# Shaping an antibody Fv against a bacterial regulator

Target, a probable dihydroxyacetone kinase regulator from Bacillota: MEKERITTTMTKRALAASLKKLMNQKALDKISIREIVEDCGVNRKTFYYHFTNIYDLLNWMFEDEAIEPVRKYDYLTEYDEVVRFAINYVEENEHVVSSAINALGRDELKKFFYNNFIENMRKIVDDISKEMVIPEDYKDFLIDFYTDSFASLLTNWTHNKDKNDKEKYIEYISITLFEGIRPDLERTHEHFANK

Starting Fv: VH: QVQLVESGGGVVQPGRSLRLSCAASGFEIDQKNMHWIRQSPGKGLEWVAIIFADDDYTYYADSVKGRFTISRDNSKNTLYLQMNSLRAEDTAVYYCAKSFQDLFQSRRGMDVWGQGTTVTVSS VL: DIQMTQSPSTLSTSVGDRVTITCRASQSTENYLAWYQQKPGKAPKLLIYKYNFLESGVPSRFSGSGSGTEFTLTISSLQPDDFATYYCQQGNPPLTFGQGTKLEIK

Predicted starting complex, target first:
């Protein structure tokens, strides 16, 4: 299992590197699977074993490069490092991100962030509220609200960085979203525990 | 409304051929990965074949490889399964199905299925 | 090929019960695991994809969980409409299905 997982990840990263290389040369919708597999020395059967299409590979590349490095952080205490890493990744890969938006639309990038952060947000809310009296439907609402807001804020940065101070953007996300979760849950707990 | 309707099933003798059709409506069949799946009392649900949207690459279950051919006619918005050298164990209800793929997120599940068409292979 | 094994094969249960169905893969699915509901004479209906994402229009009483090679479908409070056969499916070629779990009225 460990040997197969390492080999599989190396193959996926090779395919992703070839896609990224080709995205620097031409529009995403002009890149063929043949070009990708030829660039990294594999065949189409290998590609389709791992990915259903080029956009599936692109999604995996973003997960591997932007999400996996921060997955191990304690989002409760190290959220500012997560936010900073995500913003820095988008800046350092602006051409790739812009090419993806041009081909897929802004809403698809928002869905990407939402889907990749919702489980971490759930864990934060669950950890904070484990000894609290919080209605389950309200907990679900909060998880959705904060995840959707975070996804929108990251997506907005990808197009509006010239209009925003990066360090203030990171600071305000940290203060408003991540530092706001506990006070919200504490207020709700006080309301329902006294009834 | 996204819909898939299979046709072309019937009773055939072993060794004969049959062609199944799957008419699609509500989406363009060349923009989605398309599948054939079959279901029998003895084997349950069994994936048969896929045709990939990007370059029409095809892939088959070992049980049908070399005998079955998946294809599509984009002008008729129709998926086909050509079944040659049929065997008793090919007896099943055959479904066509569409992969749901957000452009940026693969689901690798099948979100729309036809009602199925029955193929019976018996002497 | 990745083999999928479901348990139990049949489950007798009552409206209002919490139901858990388990699916085990012979090797990693990379979390490409789907759950389907099938009623007699009908095609399977997708419930859950990528092990824990709920398909649009599926009631929130359905949920998926798991990791690695073990996955679980949970129905938090069984409704009359939920009596059916349930299948898991892994998404790495060649695609494979579990043998099914039939939920029956007790």
């Amino acid at each position: 299992m460990e040997k197969e997982r390492i080999t599989t990840t190396m193959t996926k990263r090779a395919l992703a590197a070839s896609l990224k290389k080709l995205m620097n040369q031409k529009a995403l919708d002009k890149i063929s699977i043949r070009e990708i597999v030829e660039d990294c020395g594999v065949n189409r059967k290998t590609f389709y074993y791992h990915f259903t299409n080029i956009y599936d590979l692109l999604n995996w590349m973003f997960e591997d490069e932007a999400i996996e490095p921060v997955r191990k952080y304690d989002y409760l205490t190290e959220y500012d490092e997560v936010v900073r890493f995500a913003i820095n990744y988008v800046e350092e890969n602006e051409h790739v991100v812009s090419s993806a938006i041009n081909a897929l639309g802004r809403d698809e990038l928002k869905k990407f962030f939402y889907n990749n952060f919702i489980e971490n947000m759930r864990k934060i809310v669950d950890d904070i509220s484990k000894e609290m009296v919080i209605p389950e439907d309200y907990k679900d609402f909060l998880i959705d609200f904060y995840t959707d807001s975070f996804a929108s804020l990251l997506t907005n940065w990808t197009h509006n960085k010239d209009k925003n101070d990066k360090e203030k953007y990171i600071e305000y996300i940290s203060i408003t979203l991540f530092e706001g979760i506990r006070p919200d849950l504490e207020r709700t707990h006080e309301h329902f525990a006294n009834k | 409304q996204v819909q898939l309707v299979e046709s072309g099933g019937g009773v055939v003798q072993p060794g004969r051929s049959l062609r199944l059709s799957c008419a699609a409506s509500g989406f363009e069949i060349d923009q989605k990965n398309m599948h054939w799946i079959r279901q029998s009392p003895g084997k349950g649900l069994e994936w048969v074949a896929i045709i990939f949207a990007d370059d029409d690459y095809t892939y088959y279950a070992d049980s049908v490889k070399g005998r079955f051919t998946i294809s599509r006619d984009n002008s008729k918005n129709t998926l086909y399964l050509q079944m040659n050298s049929l065997r008793a164990e090919d007896t099943a209800v055959y479904y066509c199905a569409k992969s749901f793929q957000d452009l940026f997120q693969s689901r690798r599940g099948m979100d729309v299925w036809g009602q199925g068409t029955t193929v019976t292979v018996s002497s | 090929d990745i083999q999928m094994t479901q348990s139990p094969s049949t489950l007798s249960t009552s409206v209002g019960d919490r139901v858990t169905i388990t699916c085990r893969a012979s090797q990693s699915t990379e979390n490409y695991l789907a759950w389907y509901q099938q009623k007699p004479g009908k095609a399977p209906k997708l419930l859950i994809y990528k092990y824990n994402f709920l398909e649009s229009g599926v009631p929130s009483r359905f949920s998926g969980s798991g990791s690695g090679t073990e996955f679980t479908l949970t129905i938090s409070s069984l409704q009359p409409d939920d009596f059916a056969t349930y299948y898991c499916q892994q998404g790495n070629p060649p695609l494979t299905f579990g043998q099914g779990t039939k939920l029956e009225i007790k």

Numbering is sequential along each chain. Binder residues are labelled VH or VL; all others belong to the target.

The site was mostly helical. CDR-H2 lay against Arg44, Lys45 and Tyr48, while CDR-H3 reached a hydrophobic patch formed by Tyr55, Leu58, Phe62, Leu104 and Phe112. Salt bridges linked the Fv to Lys12, Arg44, Asp56 and Glu63. All structures and outcomes here came from computation, not experiment.

## Step 1: VH N33T, Y57V and Q101M

With these mutations, the predicted grip on the target loosened greatly. VH Thr33 lost the hydrogen bond to the Thr52 backbone, and VH Met101 lost the one to Asn53. The smaller VH Val57 still met Lys45 and Tyr48 but no longer reached Arg44. Any of these losses could have contributed, and the starting design remained the running best.

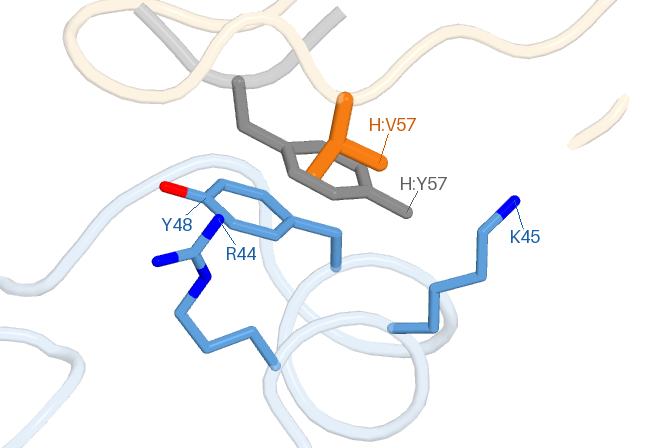
VH Y57V beside Arg44, Lys45 and Tyr48, with the old side chain gray, the new one orange and target residues blue. Here and below, any dashes link polar atoms that lie close in one sampled model; the text goes by what most predictions agree on, which may be fewer bonds.

## Step 2: VH N33F with VL E30R and N52D

This combination yielded a binder predicted to grip far less firmly, and it was dropped. No reliable pose emerged, so the new contacts were unknown. Previously, VH Asn33 had bonded to Thr52, VL Glu30 had paired with Lys12, and VL Asn52 had only grazed Glu119. Both VL mutations risked bringing like charges together.

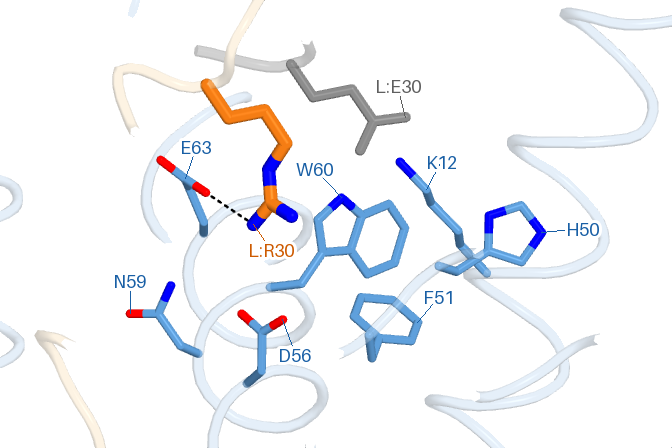
VL E30R with target residues including Lys12, His50 and Trp60.

## Step 3: VH Q105L with VL N92L and P93L

Predicted binding was about level with the running best, so none of these was kept. VL Leu92 made a new contact with Tyr49, and VL Leu93 touched Tyr48 as well as Tyr49. However, VH Leu105 could not keep the hydrogen bond to Asn115, and the bond from VH Gln101 to Asn53 also disappeared. Added packing may have offset the polar losses.

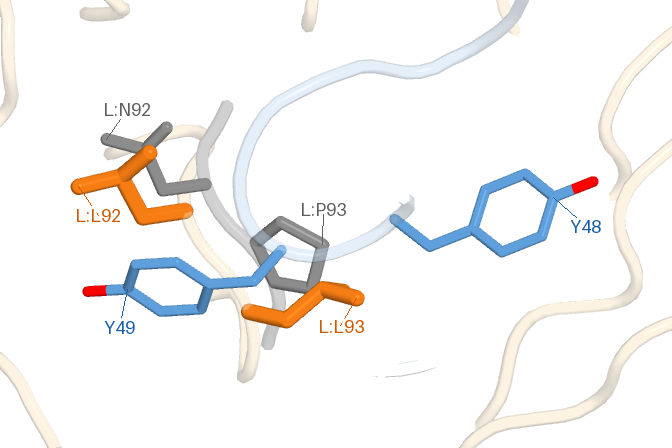
VL N92L and P93L beside Tyr48 and Tyr49.

## Step 4: VH L103Y with VL N52F

Carrying these mutations, the binder was expected to attach more firmly, and it became the running best. VH Tyr103 kept the leucine's contacts with Tyr55 and Leu104 and added Glu108. VL Phe52 lay against Ile118 and Glu119, and its neighbour VL Tyr51 gained a hydrogen bond to Glu119. Both rings plausibly covered more surface, though their contributions could not be separated.

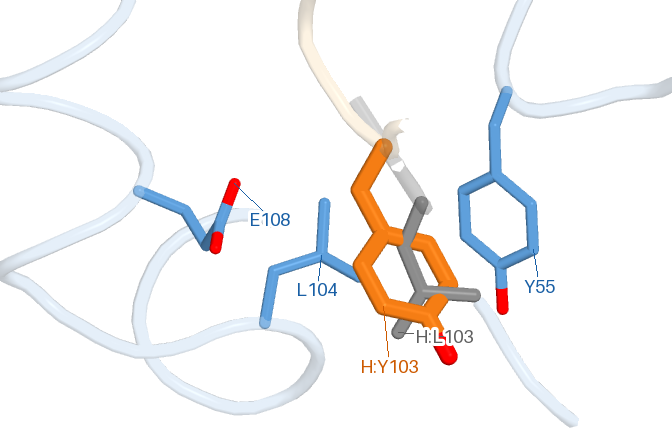
VH L103Y with Tyr55, Leu104 and Glu108.

## Step 5: VL E30R

With VL E30R alone, the modelled binder held the target less firmly, and the mutation was rejected. A salt bridge to Lys12 gave way to two positive charges close together, and VL Pro93 lost touch with Tyr49. Charge repulsion was the likely cause, and it may also have contributed in step 2.

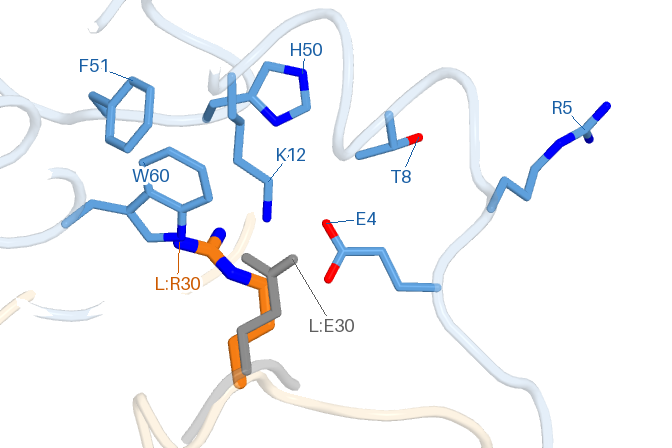
VL E30R with Lys12 and other target residues, including Arg5 and Thr8.

## Step 6: VH F52L with VL F52A

Computed affinity fell sharply, so both phenylalanines stayed. VH Leu52 still met Tyr48 but lost Thr52, while nearby VH Asp55 lost its hydrogen bond to Tyr48. VL Ala52 gave up both Ile118 and Glu119. New contacts from VH Ile50 and VH Tyr59 apparently could not make up for removing two rings.

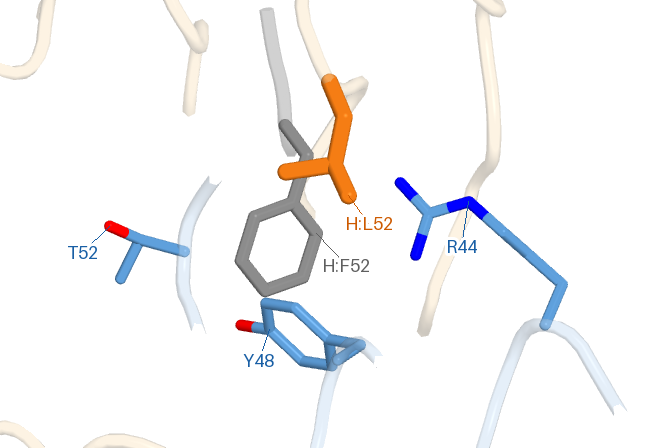
VH F52L with Arg44, Tyr48 and Thr52.

## Step 7: VL N31R

The predicted grip tightened, making this variant the running best. VL Asn31 had made no lasting contact, whereas the longer arginine lay against Arg71. Arginines can stack their flat guanidinium groups despite their like charges, especially with an acid such as Glu68 nearby. That was only a possible explanation, as the contacts alone did not account for the gain.

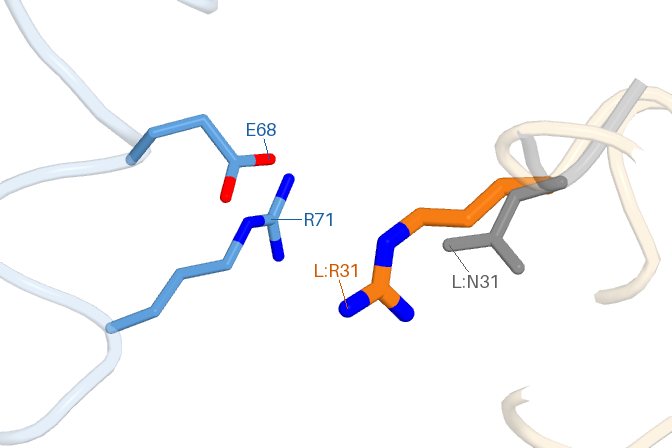
VL N31R with Glu68 and Arg71.

## Step 8: VH Q105F

This mutation yielded a binder expected to grip about as firmly as the running best, and it was not kept. The ring rested against Asn115, as the glutamine had in the running best. VH Ser106 and VL Tyr32 gained hydrogen bonds to Asn59 without evident benefit. Together with step 3, this suggested a tolerant position.

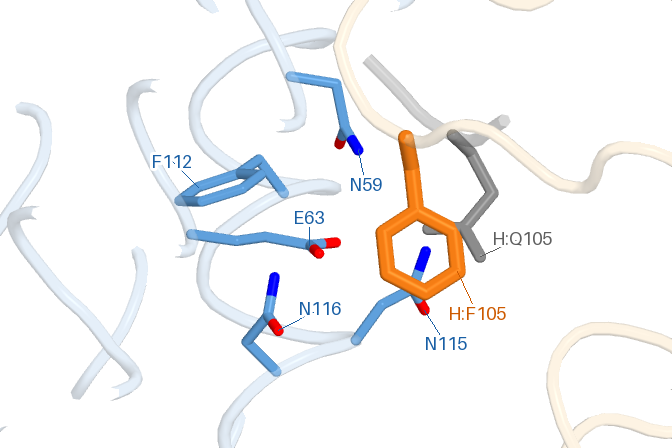
VH Q105F with Asn115 and neighbours including Asn59 and Phe112.

## Step 9: VH N33T and F104L with VL P93M

This variant was predicted to bind more tightly and became the running best. VH Leu104 kept the phenylalanine's contacts with Leu58, Phe62, Leu104, Glu108, Leu109 and Phe112, and added Asn59, so the patch seemed not to require a ring. VL Met93 stayed on Tyr49, now joined by VH Tyr59, and VH Ser106 bonded to Asn59.

No single mutation could take the credit. VH Thr33 again gave up the bond to Thr52, a loss that was tolerable in this combination.

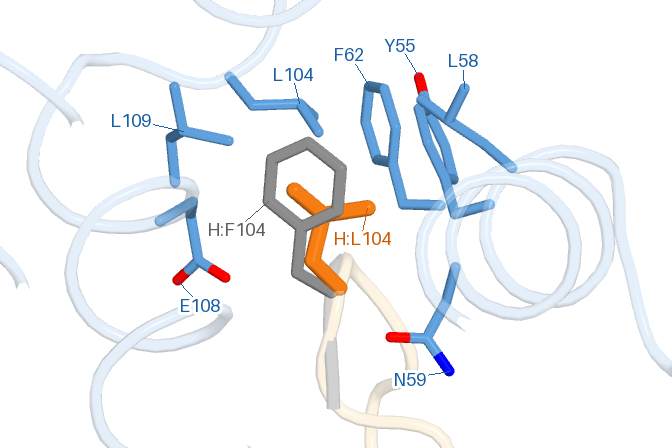
VH F104L among target residues including Leu58, Asn59, Phe62 and Leu109.

## Step 10: VH D55W and Y103R

Carrying this pair, the binder was predicted to attach less firmly, and both were discarded. VH Trp55 touched Arg44 but sacrificed the aspartate's salt bridge to it and hydrogen bond to Tyr48. VH Arg103 kept only Leu104 of the tyrosine's three partners, and VH Leu104 lost Phe62. A new salt bridge from VH Asp102 to Lys111 apparently fell short of compensating.

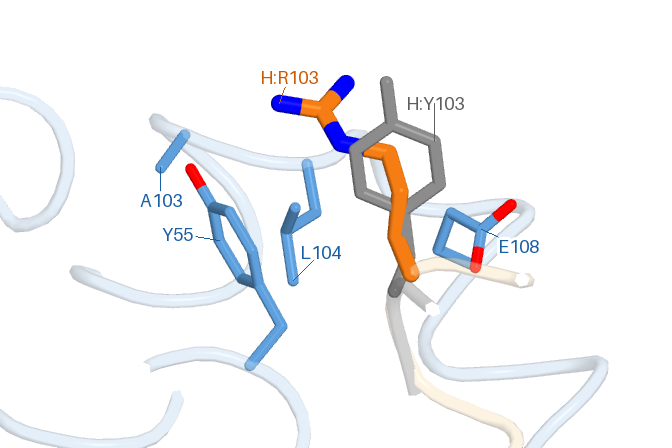
VH Y103R with Tyr55, Ala103, Leu104 and Glu108.

## Step 11: VH Y57F, Y103R and R108M

With these mutations, the modelled binder held the target less firmly and was set aside. VH Phe57 preserved the tyrosine's packing, but VH Met108 lost both the Asp56 salt bridge and the hydrogen bond to the His50 backbone. VH Arg103 again met only Leu104, while VH Leu104 lost Phe62 and Phe112. The two CDR-H3 mutations were the likelier causes.

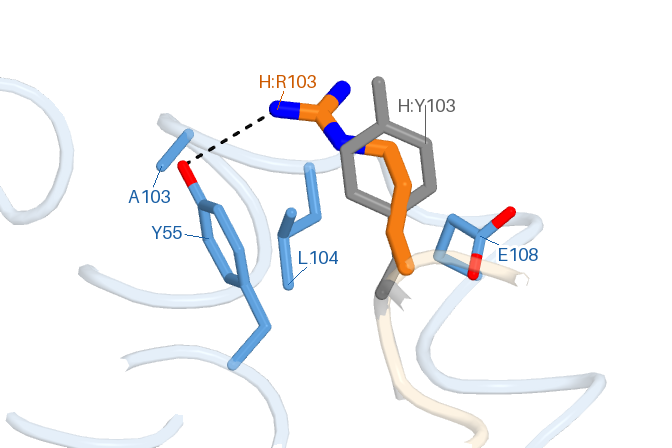
VH Y103R in this variant, with Tyr55, Leu104 and Glu108.

## Step 12: VH Y103H and S106D with VL F52P

Predicted affinity dropped steeply, and the running best stood. VH His103 retained only Glu108. VH Asp106 lost the serine's hydrogen bonds to Asp56 and Asn59, perhaps because it brought one acid near another. VL Pro52 still touched Glu119, but VL Tyr51 lost its hydrogen bond there.

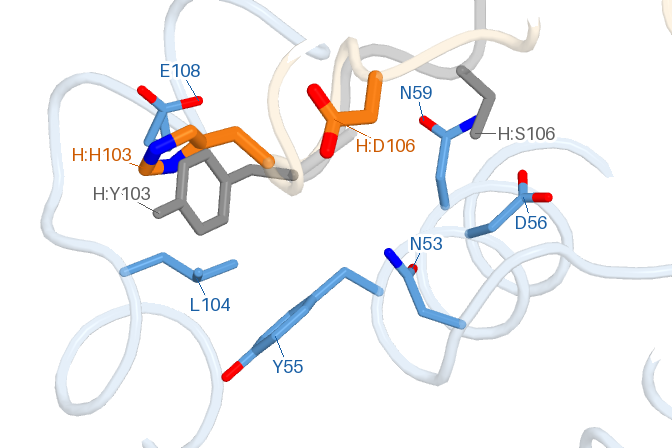
VH Y103H and S106D with target residues including Tyr55, Asp56, Asn59 and Glu108.

## Step 13: VL R31Q, K50T and M93L

The computed grip loosened greatly, and none of these was retained. In the running best, VL Arg31 packed against Arg71 and now also paired with Glu68, while VL Lys50 paired with Glu63. Neither neutral replacement kept a stable contact, whereas VL Leu93 still met Tyr49. Losing two salt bridges, along with the VH Ser106 hydrogen bonds, plausibly explained the decline.

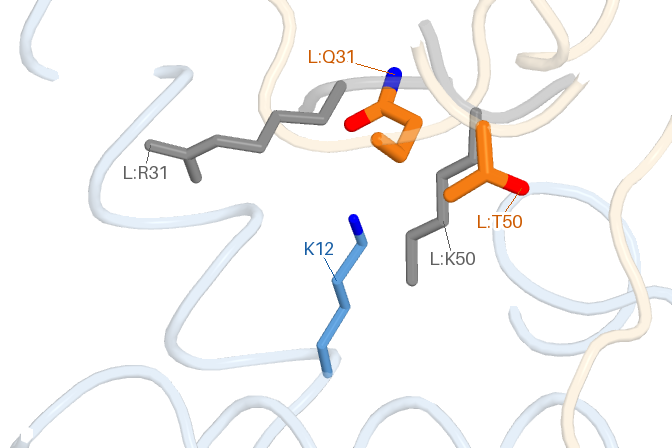
VL R31Q and K50T with Lys12, the old binder overlaid on the new pose.

## Step 14: VH D55L and Y59R

This pair yielded a binder predicted to grip less firmly, and it was rejected. VH Leu55 touched Arg44 and Tyr48 but, like the tryptophan in step 10, replaced neither polar bond. VH Arg59 kept Tyr49 but lost Lys45 and Tyr48. Removing an acid and adding a base probably suited this positively charged region poorly.

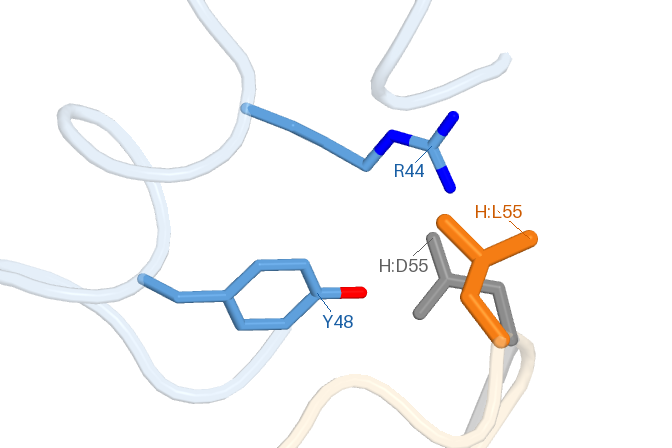
VH D55L beside Arg44 and Tyr48.

## Step 15: VL Y51A and M93L

Predicted binding was far weaker, leaving the running best unchanged. VL Ala51 lost the tyrosine's packing and hydrogen bond with Glu119, and VL Leu93 only brushed Tyr48 and Tyr49. VL Arg31 gained a salt bridge to Glu119 but left Arg71. Since leucine at VL 93 had been tolerated in step 3, the lost tyrosine was the stronger suspect.

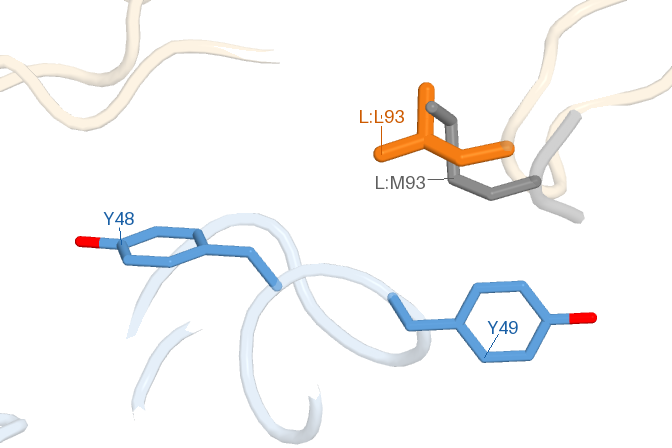
VL M93L beside Tyr48 and Tyr49.

## What the target wants from a binder

The overall best came from step 9 and carried VH N33T, L103Y and F104L with VL N31R, N52F and P93M. It had a confidently modelled interface and was predicted to bind far more tightly than the starting Fv.

Final Fv: VH: QVQLVESGGGVVQPGRSLRLSCAASGFEIDQKTMHWIRQSPGKGLEWVAIIFADDDYTYYADSVKGRFTISRDNSKNTLYLQMNSLRAEDTAVYYCAKSFQDYLQSRRGMDVWGQGTTVTVSS VL: DIQMTQSPSTLSTSVGDRVTITCRASQSTERYLAWYQQKPGKAPKLLIYKYFFLESGVPSRFSGSGSGTEFTLTISSLQPDDFATYYCQQGNMPLTFGQGTKLEIK

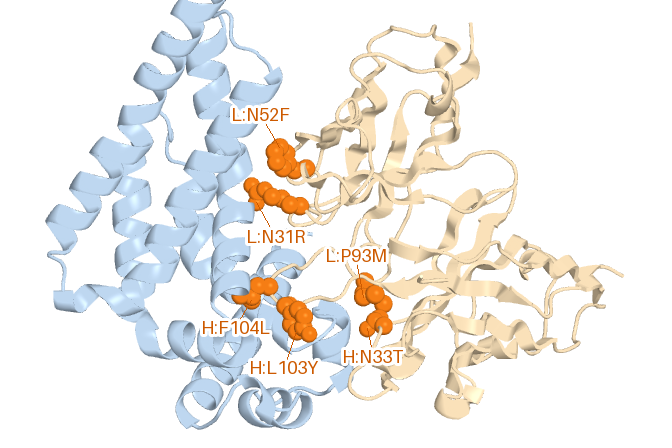
The final complex, with the target pale blue, the binder pale orange and side chains that differ from the start as orange spheres.

The predictions favored tyrosine at VH 103 and leucine at VH 104 over the hydrophobic patch. They also favored rings at VH 52, 57 and 59 around Tyr48, rings at VL 51 and 52 near Glu119, and nonpolar packing from VL 93 against Tyr49.

Polar positions did best with matched partners: VL Glu30 with Lys12, VH Asp55 with Arg44, VH Arg108 with Asp56, VL Lys50 with Glu63, and VL Arg31 with Glu68 beside Arg71. A small hydrogen-bonding serine suited VH 106, whereas VH 105 was permissive.

The predictions argued against a positive charge facing Lys12, trading salt bridges for neutral side chains, replacing the interface rings outside VH 104 with small residues, and placing arginine or histidine at VH 103. Only VL 30, VL 31 and VH 105 were tested singly, so the other preferences remained inferences from combined mutations.